Interviewer: The target is a Rieske domain-containing protein from Mesangiospermae, possibly a single domain of it. Here is its sequence: MQGDPTYLVVENDKTLATYGINAVCTHLGCVVPWNKAENKFLCPCHGSQYNYQGKVVRGPAPLSLALAHADIDEGKVIFVPWAETDFRTGDAPWWS

Interviewer: And this is the 76-residue minibinder that serves as the first template: QRERERLLALFKRRGKKLGIKNSLIFDAAESPGEPEYEVTVLFKDGRVFEAAFPADTSLEEVLERALDEAEEFLAQ

Modelled complex:
Amino acid sequence: MQGDPTYLVVENDKTLATYGINAVCTHLGCVVPWNKAENKFLCPCHGSQYNYQGKVVRGPAPLSLALAHADIDEGKVIFVPWAETDFRTGDAPWWS
Amino acid sequence: QRERERLLALFKRRGKKLGIKNSLIFDAAESPGEPEYEVTVLFKDGRVFEAAFPADTSLEEVLERALDEAEEFLAQ
């Protein structure tokens, strides 16, 4: 959803380099912070966990965090929904 | 479009030299008087560097300063 809190990810290895990760948990909609100690997104509400690309790795969340394309407009990040294949799972995106 | 590609290519190139696995940039503008961008840098060796930047900092400046500060972090 436009306006949701979203992380900009810049990967520096050989994978796809730049995208957004919607921070709204797919369980019940809590905002999911990055947890430094666990190196994961760790939802405070019910303990759902997502890896550094936002792929769900532990429930109760049923789905990975939504992806977005990132663009720059006048020095600010603009996010547009990712409509292509979800590179984390190989599936069609559940959010589009 | 071209600006985004140029800035991100520079960030990726410097990040590769510094051993950065990935970076997370979060717009924290919802907190008045707090830094607008929070940056987390994940190194391939498992170290984590964190920085924050003022609300009026452009993304280009955020990326460049985050790389400068990450480099200083590694030198210590």
């Amino acid at each position: 959803m436009q306006g949701d809190p979203t992380y900009l990810v810049v990967e520096n290895d050989k994978t796809l380099a730049t995208y957004g990760i919607n921070a709204v948990c797919t369980h019940l909609g809590c905002v999911v912070p990055w947890n430094k100690a666990e190196n994961k997104f760790l939802c405070p509400c019910h303990g759902s966990q997502y890896n550094y690309q936002g792929k769900v790795v532990r429930g109760p969340a049923p789905l990975s965090l939504a992806l977005a394309h990132a663009d720059i407009d006048e020095g600010k990040v603009i996010f547009v929904p990712w409509a292509e294949t979800d590179f984390r799972t190989g599936d069609a995106p559940w959010w589009s | 479009q071209r600006e985004r590609e140029r800035l991100l290519a520079l960030f990726k190139r410097r990040g590769k030299k510094l051993g950065i696995k990935n970076s997370l940039i979060f717009d924290a503008a919802e907190s008045p008087g707090e830094p607008e961008y929070e940056v987390t840098v994940l190194f391939k060796d498992g170290r984590v560097f964190e920085a924050a930047f003022p609300a009026d900092t452009s993304l280009e400046e955020v990326l460049e300063r985050a790389l400068d500060e990450a480099e200083e972090f590694l030198a210590q």

Interviewer: Where does the binder sit, and what kind of evidence is this?

Designer: The binder's strand 1 runs beside the target strand holding T6 to E11, and the two pair through their backbones. Its helix 1 lies near the target's V10, T18, D71 and I72. Structures and outcomes alike are computed; no assay stands behind any of them.

Interviewer: First round: R to A at position 4. Does this substitution damage predicted binding?

Designer: It doesn't; predicted binding is stable, and the template stays as it is. R4, on helix 1, has a salt bridge with the target's D71, a side-chain hydrogen bond to the backbone of A70, and contact with I72. A4 keeps only I72, though the binder's L8 now reaches I72 too. The arginine's polar contacts seem to add little here, perhaps because they sit at the edge of the site.

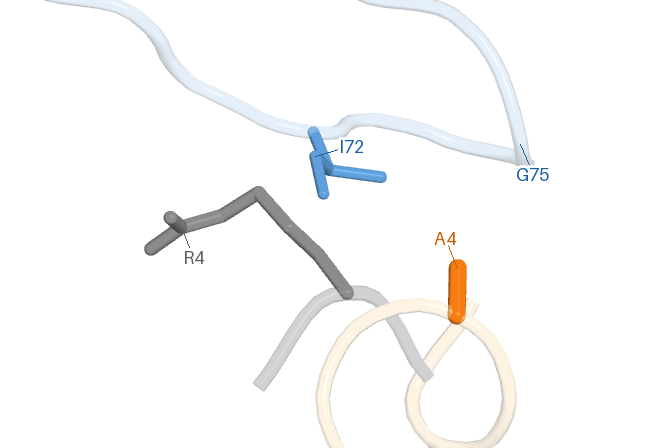
R to A at position 4, near the target's I72 and G75, with the old side chain gray, the new one orange and the target blue. These views use one predicted model apiece and draw its polar contacts as dashes; the discussion ignores those that don't recur across predictions.

Interviewer: Next, Q to F at position 1. Is predicted binding worse or better?

Designer: Worse, so the template holds. Q1 sits in the loop before helix 1 and has only slight contact with the target's D71. F1 has no lasting contact with the target at all. A likely reason is that a large nonpolar ring finds no partner beside an acidic residue.

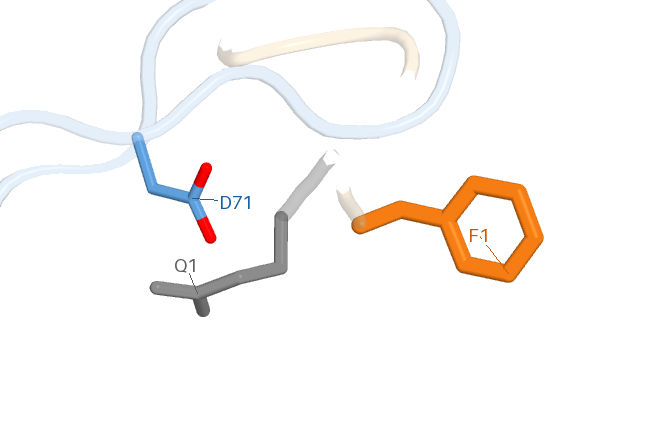
Q to F at position 1, near the target's D71.

Interviewer: K to Y at position 12. Which direction does the predicted affinity move?

Designer: Downward, and the template is kept. K12, on helix 1, makes a hydrogen bond from its backbone to the target's N12. Y12 loses that and lies against L16 instead. The binder's L8 also gains L16, and its K44 gains a salt bridge with D13, yet the prediction still falls. The contacts don't fully explain it; perhaps a bulky ring suits this spot less well than a slim, charged chain.

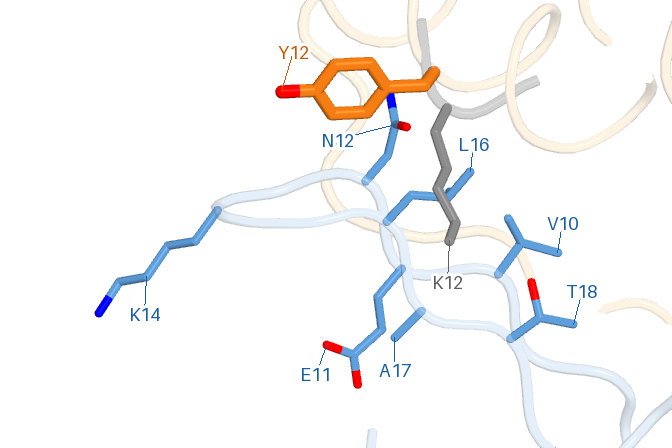
K to Y at position 12, among the target's V10, E11, N12, K14, L16, A17 and T18.

Interviewer: L to F at position 24. Does it raise predicted binding?

Designer: It does, and F24 joins the template. This strand 1 residue points into a nonpolar patch of the target. L24 touches V9, W34 and F41; F24 keeps all three and adds Y52. Elsewhere, K44 forms a salt bridge with D13. The larger, aromatic side chain probably covers more of a patch that is itself rich in aromatics.

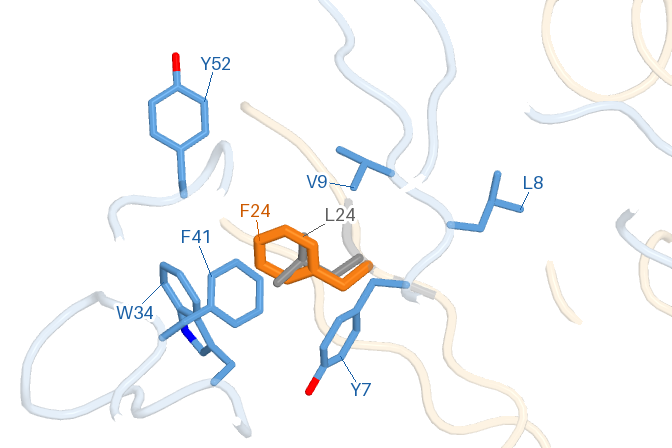
L to F at position 24, among the target's Y7, L8, V9, W34, F41 and Y52.

Interviewer: On the template with F24, S to M at position 23. Does it damage predicted binding?

Designer: It doesn't; predicted binding barely moves, and the template stands. Residue 23, on strand 1, pairs backbone to backbone with the target's V10, and M23 does the same. Around it, E3, L7 and F11 gain contacts while K12, I20 and K44 lose some. The side chain seems to matter little because the backbone does the work.

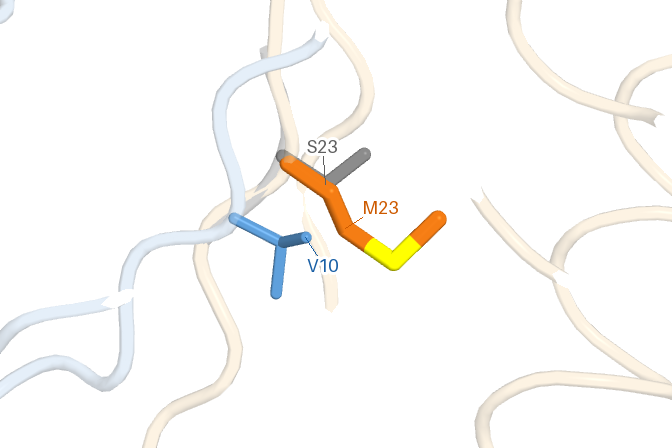
S to M at position 23, beside the target's V10.

Interviewer: L to K at position 42. Is predicted binding worse or better?

Designer: Far worse; the template is unchanged. L42, on strand 2, rests against the target's W34. With K42 the model can't place the complex reliably, so there are no new contacts to interpret. The likely problem is a positive charge where a nonpolar side chain had met an aromatic one.

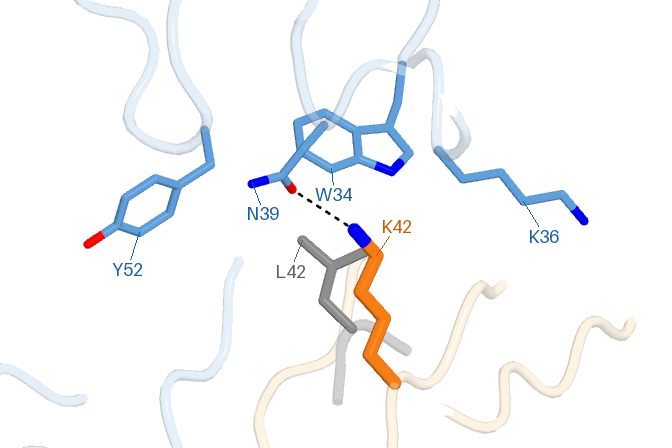
L to K at position 42, near the target's W34, K36, N39 and Y52.

Interviewer: F to L at position 11. Which way does the predicted affinity go?

Designer: Sharply downward, so F11 stays in the template. On helix 1, F11 sits against the target's V10. L11 still touches V10 and even gains a backbone hydrogen bond to N12, while K12 loses its own. The contact list alone wouldn't predict so large a drop. My inference is that the site favors the size and flat shape of an aromatic ring.

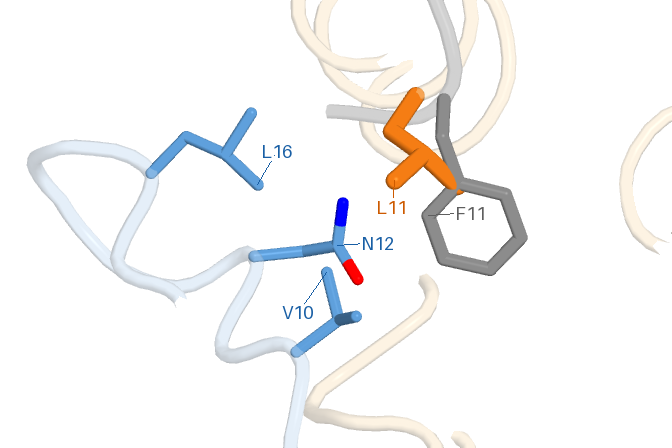
F to L at position 11, near the target's V10, N12 and L16.

Interviewer: T to N at position 40. Does it raise predicted binding?

Designer: It doesn't; it lowers it by a wide margin, and the template remains. T40, on strand 2, has slight contact with the target's W34. N40 settles firmly on W34, but the binder's L42 loses its own contact there. A polar amide seems to have taken the place of a nonpolar partner for the tryptophan.

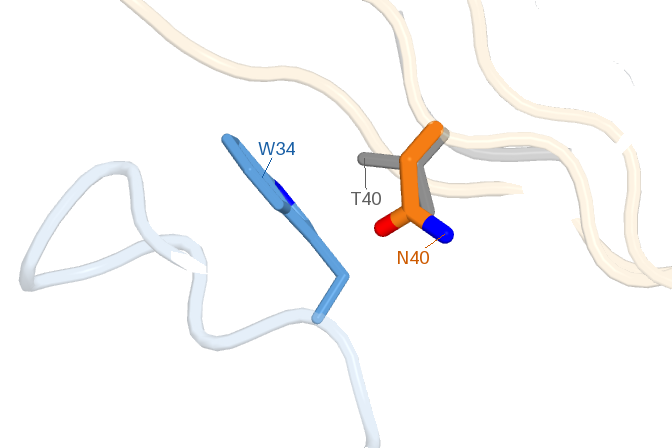
T to N at position 40, beside the target's W34.

Interviewer: L to A at position 8 of the binder. Does it damage predicted binding?

Designer: It does, and the template is kept. The binder's L8, on helix 1, lies against the target's T18. A8 touches L16 instead, and K12 loses its backbone hydrogen bond to N12. The binder's L59 does gain contact with the target's own L8. Alanine is probably too small to fill the space leucine had.

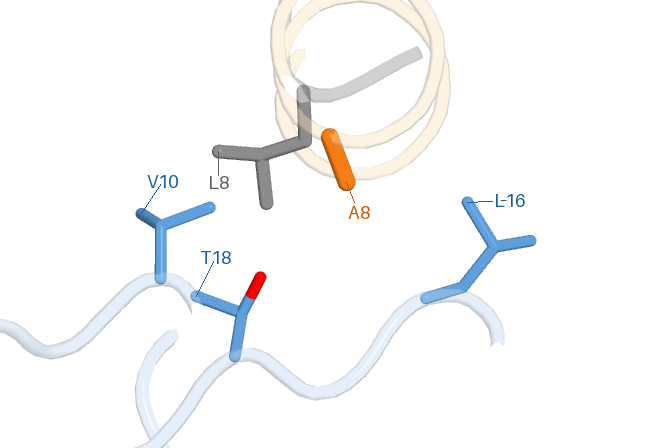
L to A at binder position 8, near the target's V10, L16 and T18.

Interviewer: Back to position 4, this time R to L. Is predicted binding worse or better?

Designer: Better, and L4 joins F24 in the template. In this template R4 touches the target's D71 and I72, with no salt bridge; L4 keeps both contacts and adds A70. Q1 gains a backbone hydrogen bond to D71, and K12 gains contact with L16 plus a side-chain hydrogen bond to its backbone. N22 loses E11. With alanine neutral here earlier, a nonpolar side chain of some size looks more useful than charge.

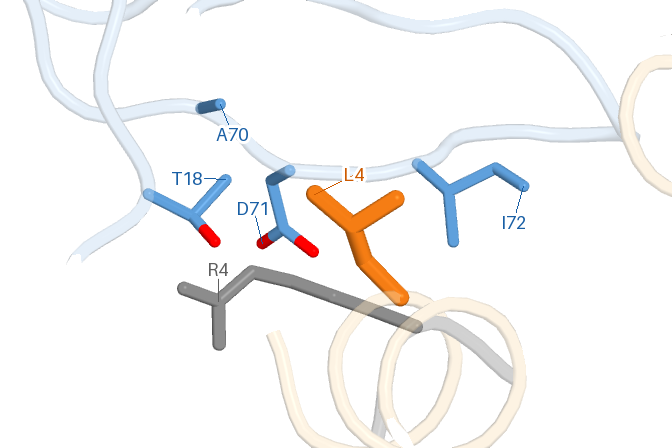
R to L at position 4, near the target's T18, A70, D71 and I72.

Interviewer: Position 11 again, now F to Y. Which direction does the predicted affinity move?

Designer: Nowhere; it stays put, and so does the template. Y11 keeps the contact with the target's V10. Farther off, Y37 and S58 gain contacts with K76 and G75, L59 trades V77 for I72, and K12 and K44 each lose one. Tyrosine keeps the aromatic ring that leucine lacked, which may be why it is tolerated.

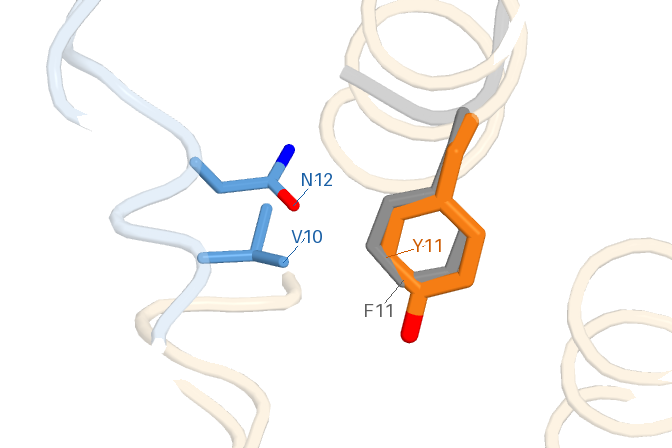
F to Y at position 11, near the target's V10 and N12.

Interviewer: F to D at position 24. Does it raise predicted binding?

Designer: It doesn't; it lowers it drastically, and F24 stays. F24 touches the target's V9, W34, F41 and Y52. With D24 the model finds no dependable placement, so the new contacts can't be read. A small, negatively charged side chain is a poor match for that nonpolar, aromatic patch.

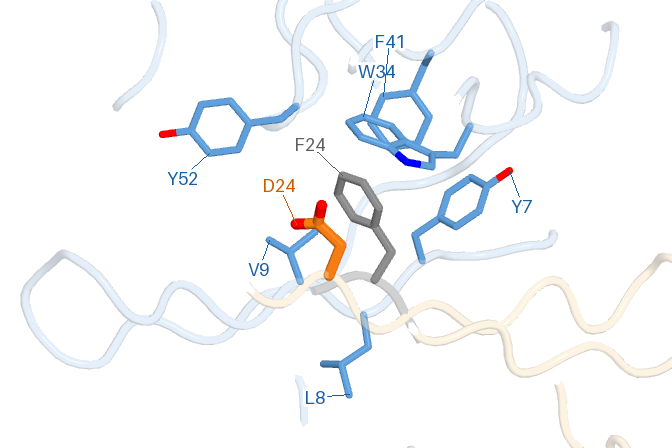
F to D at position 24, among the target's Y7, L8, V9, W34, F41 and Y52.

Interviewer: F to Y at position 26. Does this one damage predicted binding?

Designer: It does, severely; the template keeps F26. This strand 1 residue lies against the target's P5, T6 and Y7. Y26 holds on to P5 and Y7 but loses T6, and K12 loses its contacts with N12 and L16. The two side chains differ by one hydroxyl, so the added polarity is the likely culprit, though the contacts don't prove it.

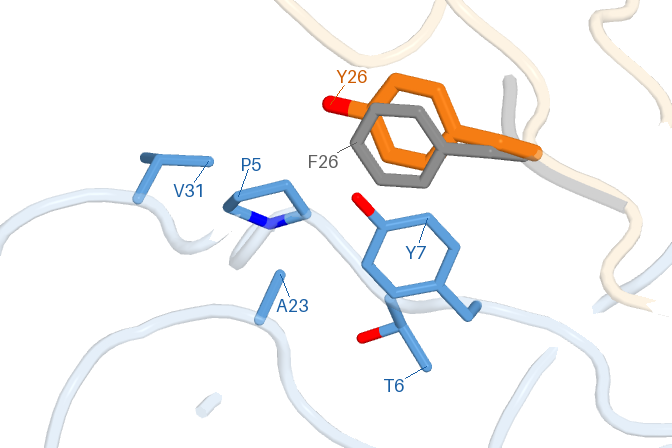
F to Y at position 26, near the target's P5, T6, Y7, A23 and V31.

Interviewer: N to L at position 22. Is predicted binding worse or better?

Designer: Neither; it is about the same, and the template stands. N22, on strand 1, touches the target's Y52, and L22 adds E11. L59 gains I72 and a backbone pairing with G75, but K12 loses L16 and K44 loses D13, salt bridge included. Leucine's extra nonpolar surface may earn little against an acidic residue like E11.

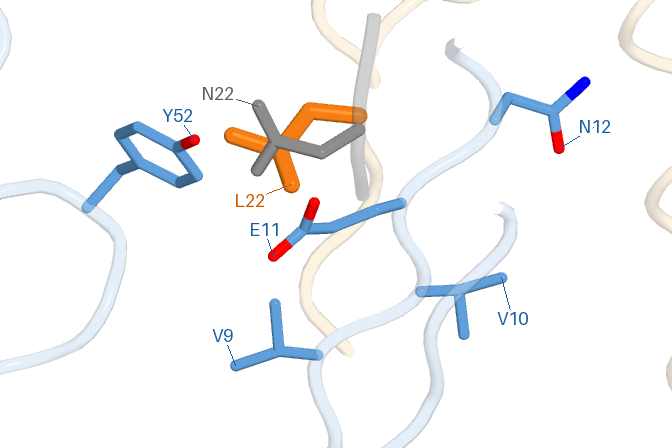
N to L at position 22, near the target's V9, V10, E11, N12 and Y52.

Interviewer: Position 24 once more, F to L. Which way does the predicted affinity move?

Designer: Steeply downward, so F24 remains. L24 keeps the target's V9, W34 and F41 but loses Y52, the same contact that phenylalanine added earlier. K12 also loses contacts with N12 and L16. Leucine's smaller, non-aromatic side chain fits the pattern, but the contacts don't show why this fall is larger than the earlier gain.

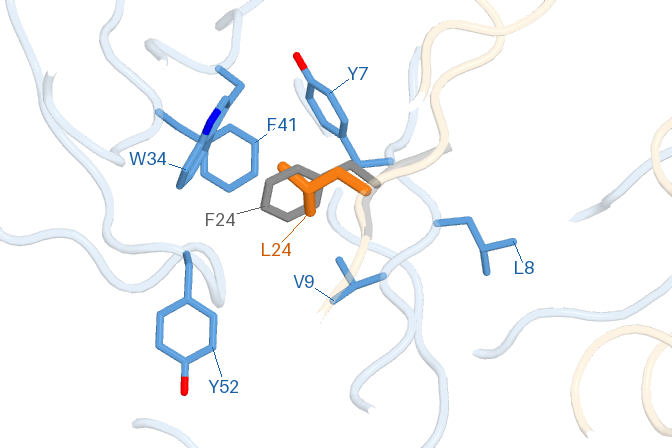
F to L at position 24, among the target's Y7, L8, V9, W34, F41 and Y52.

Interviewer: I to V at position 25. Does it raise predicted binding?

Designer: It doesn't; it lowers it, and the template keeps I25. On strand 1, this residue pairs by backbone with the target's L8 and also lies against its side chain. V25 does both, and the one listed loss is K12's contact with N12. Valine is slightly smaller, so it may fill the space less well.

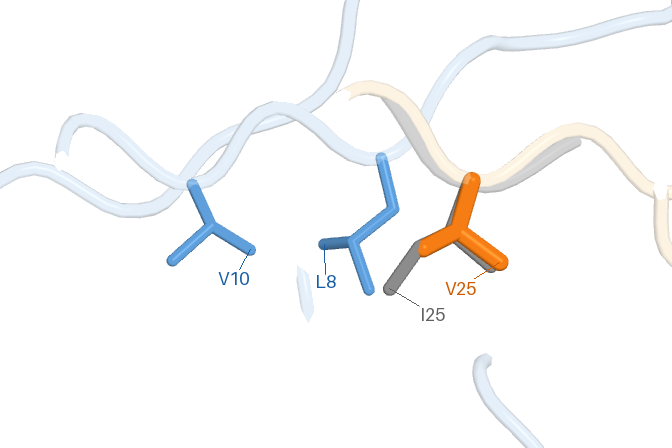
I to V at position 25, near the target's L8 and V10.

Interviewer: A to P at position 28. Does it damage predicted binding?

Designer: It doesn't; predicted binding improves, and P28 enters the template. A28, in the loop after strand 1, has no lasting contact with the target, and P28 only grazes P5. The changes are next door: D27 pairs by backbone with T6 and touches V77, and F26 gains V31 while losing T6. L59 loses V77. Proline's stiffness may steady the loop, but that is an inference.

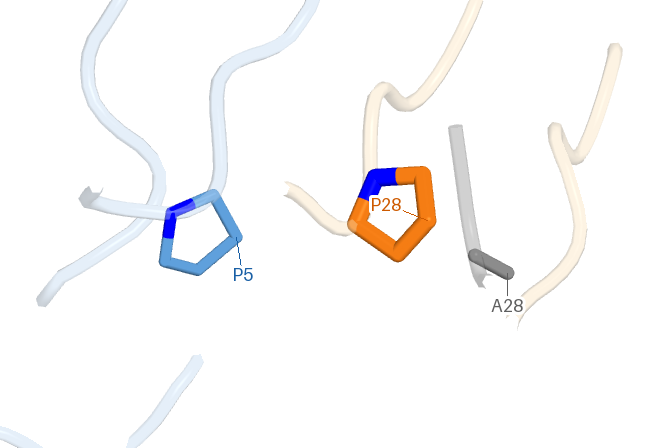
A to P at position 28, near the target's P5.

Interviewer: Which design comes out on top?

Designer: The last template, carrying L4, F24 and P28. It is predicted to bind far better than the starting design, and the model is confident of its interface. Its sequence: QRELERLLALFKRRGKKLGIKNSFIFDPAESPGEPEYEVTVLFKDGRVFEAAFPADTSLEEVLERALDEAEEFLAQ

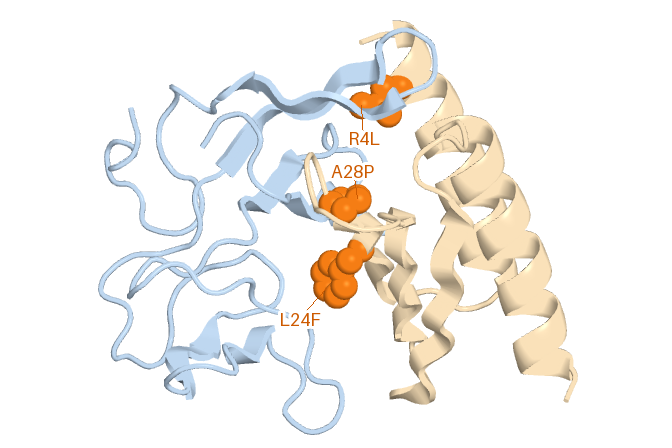
The whole final complex, target pale blue and binder pale orange, with the side chains that differ from the start as orange spheres.

Interviewer: So what does this target want from a binder?

Designer: The predictions favor a strand that pairs with the target's T6 to N12 and carries nonpolar side chains into the patch beside it. Position 24 matters most clearly: phenylalanine beats leucine both times they are compared, and aspartate fails. Position 26 wants phenylalanine without the hydroxyl, and position 25 prefers isoleucine to valine.

On helix 1, position 11 needs an aromatic ring, phenylalanine or tyrosine. Positions 4 and 8 favor leucine, and position 12 favors lysine over tyrosine, for less certain reasons. On strand 2, leucine at 42 should be left free to meet W34, with threonine rather than asparagine at 40. Proline at 28 helps, probably indirectly.

Positions 22 and 23 tolerate the changes tried. What to avoid is charge facing W34 and its aromatic neighbors, a smaller side chain where a larger one already fits, and a bulky nonpolar residue at position 1, where it finds nothing to touch.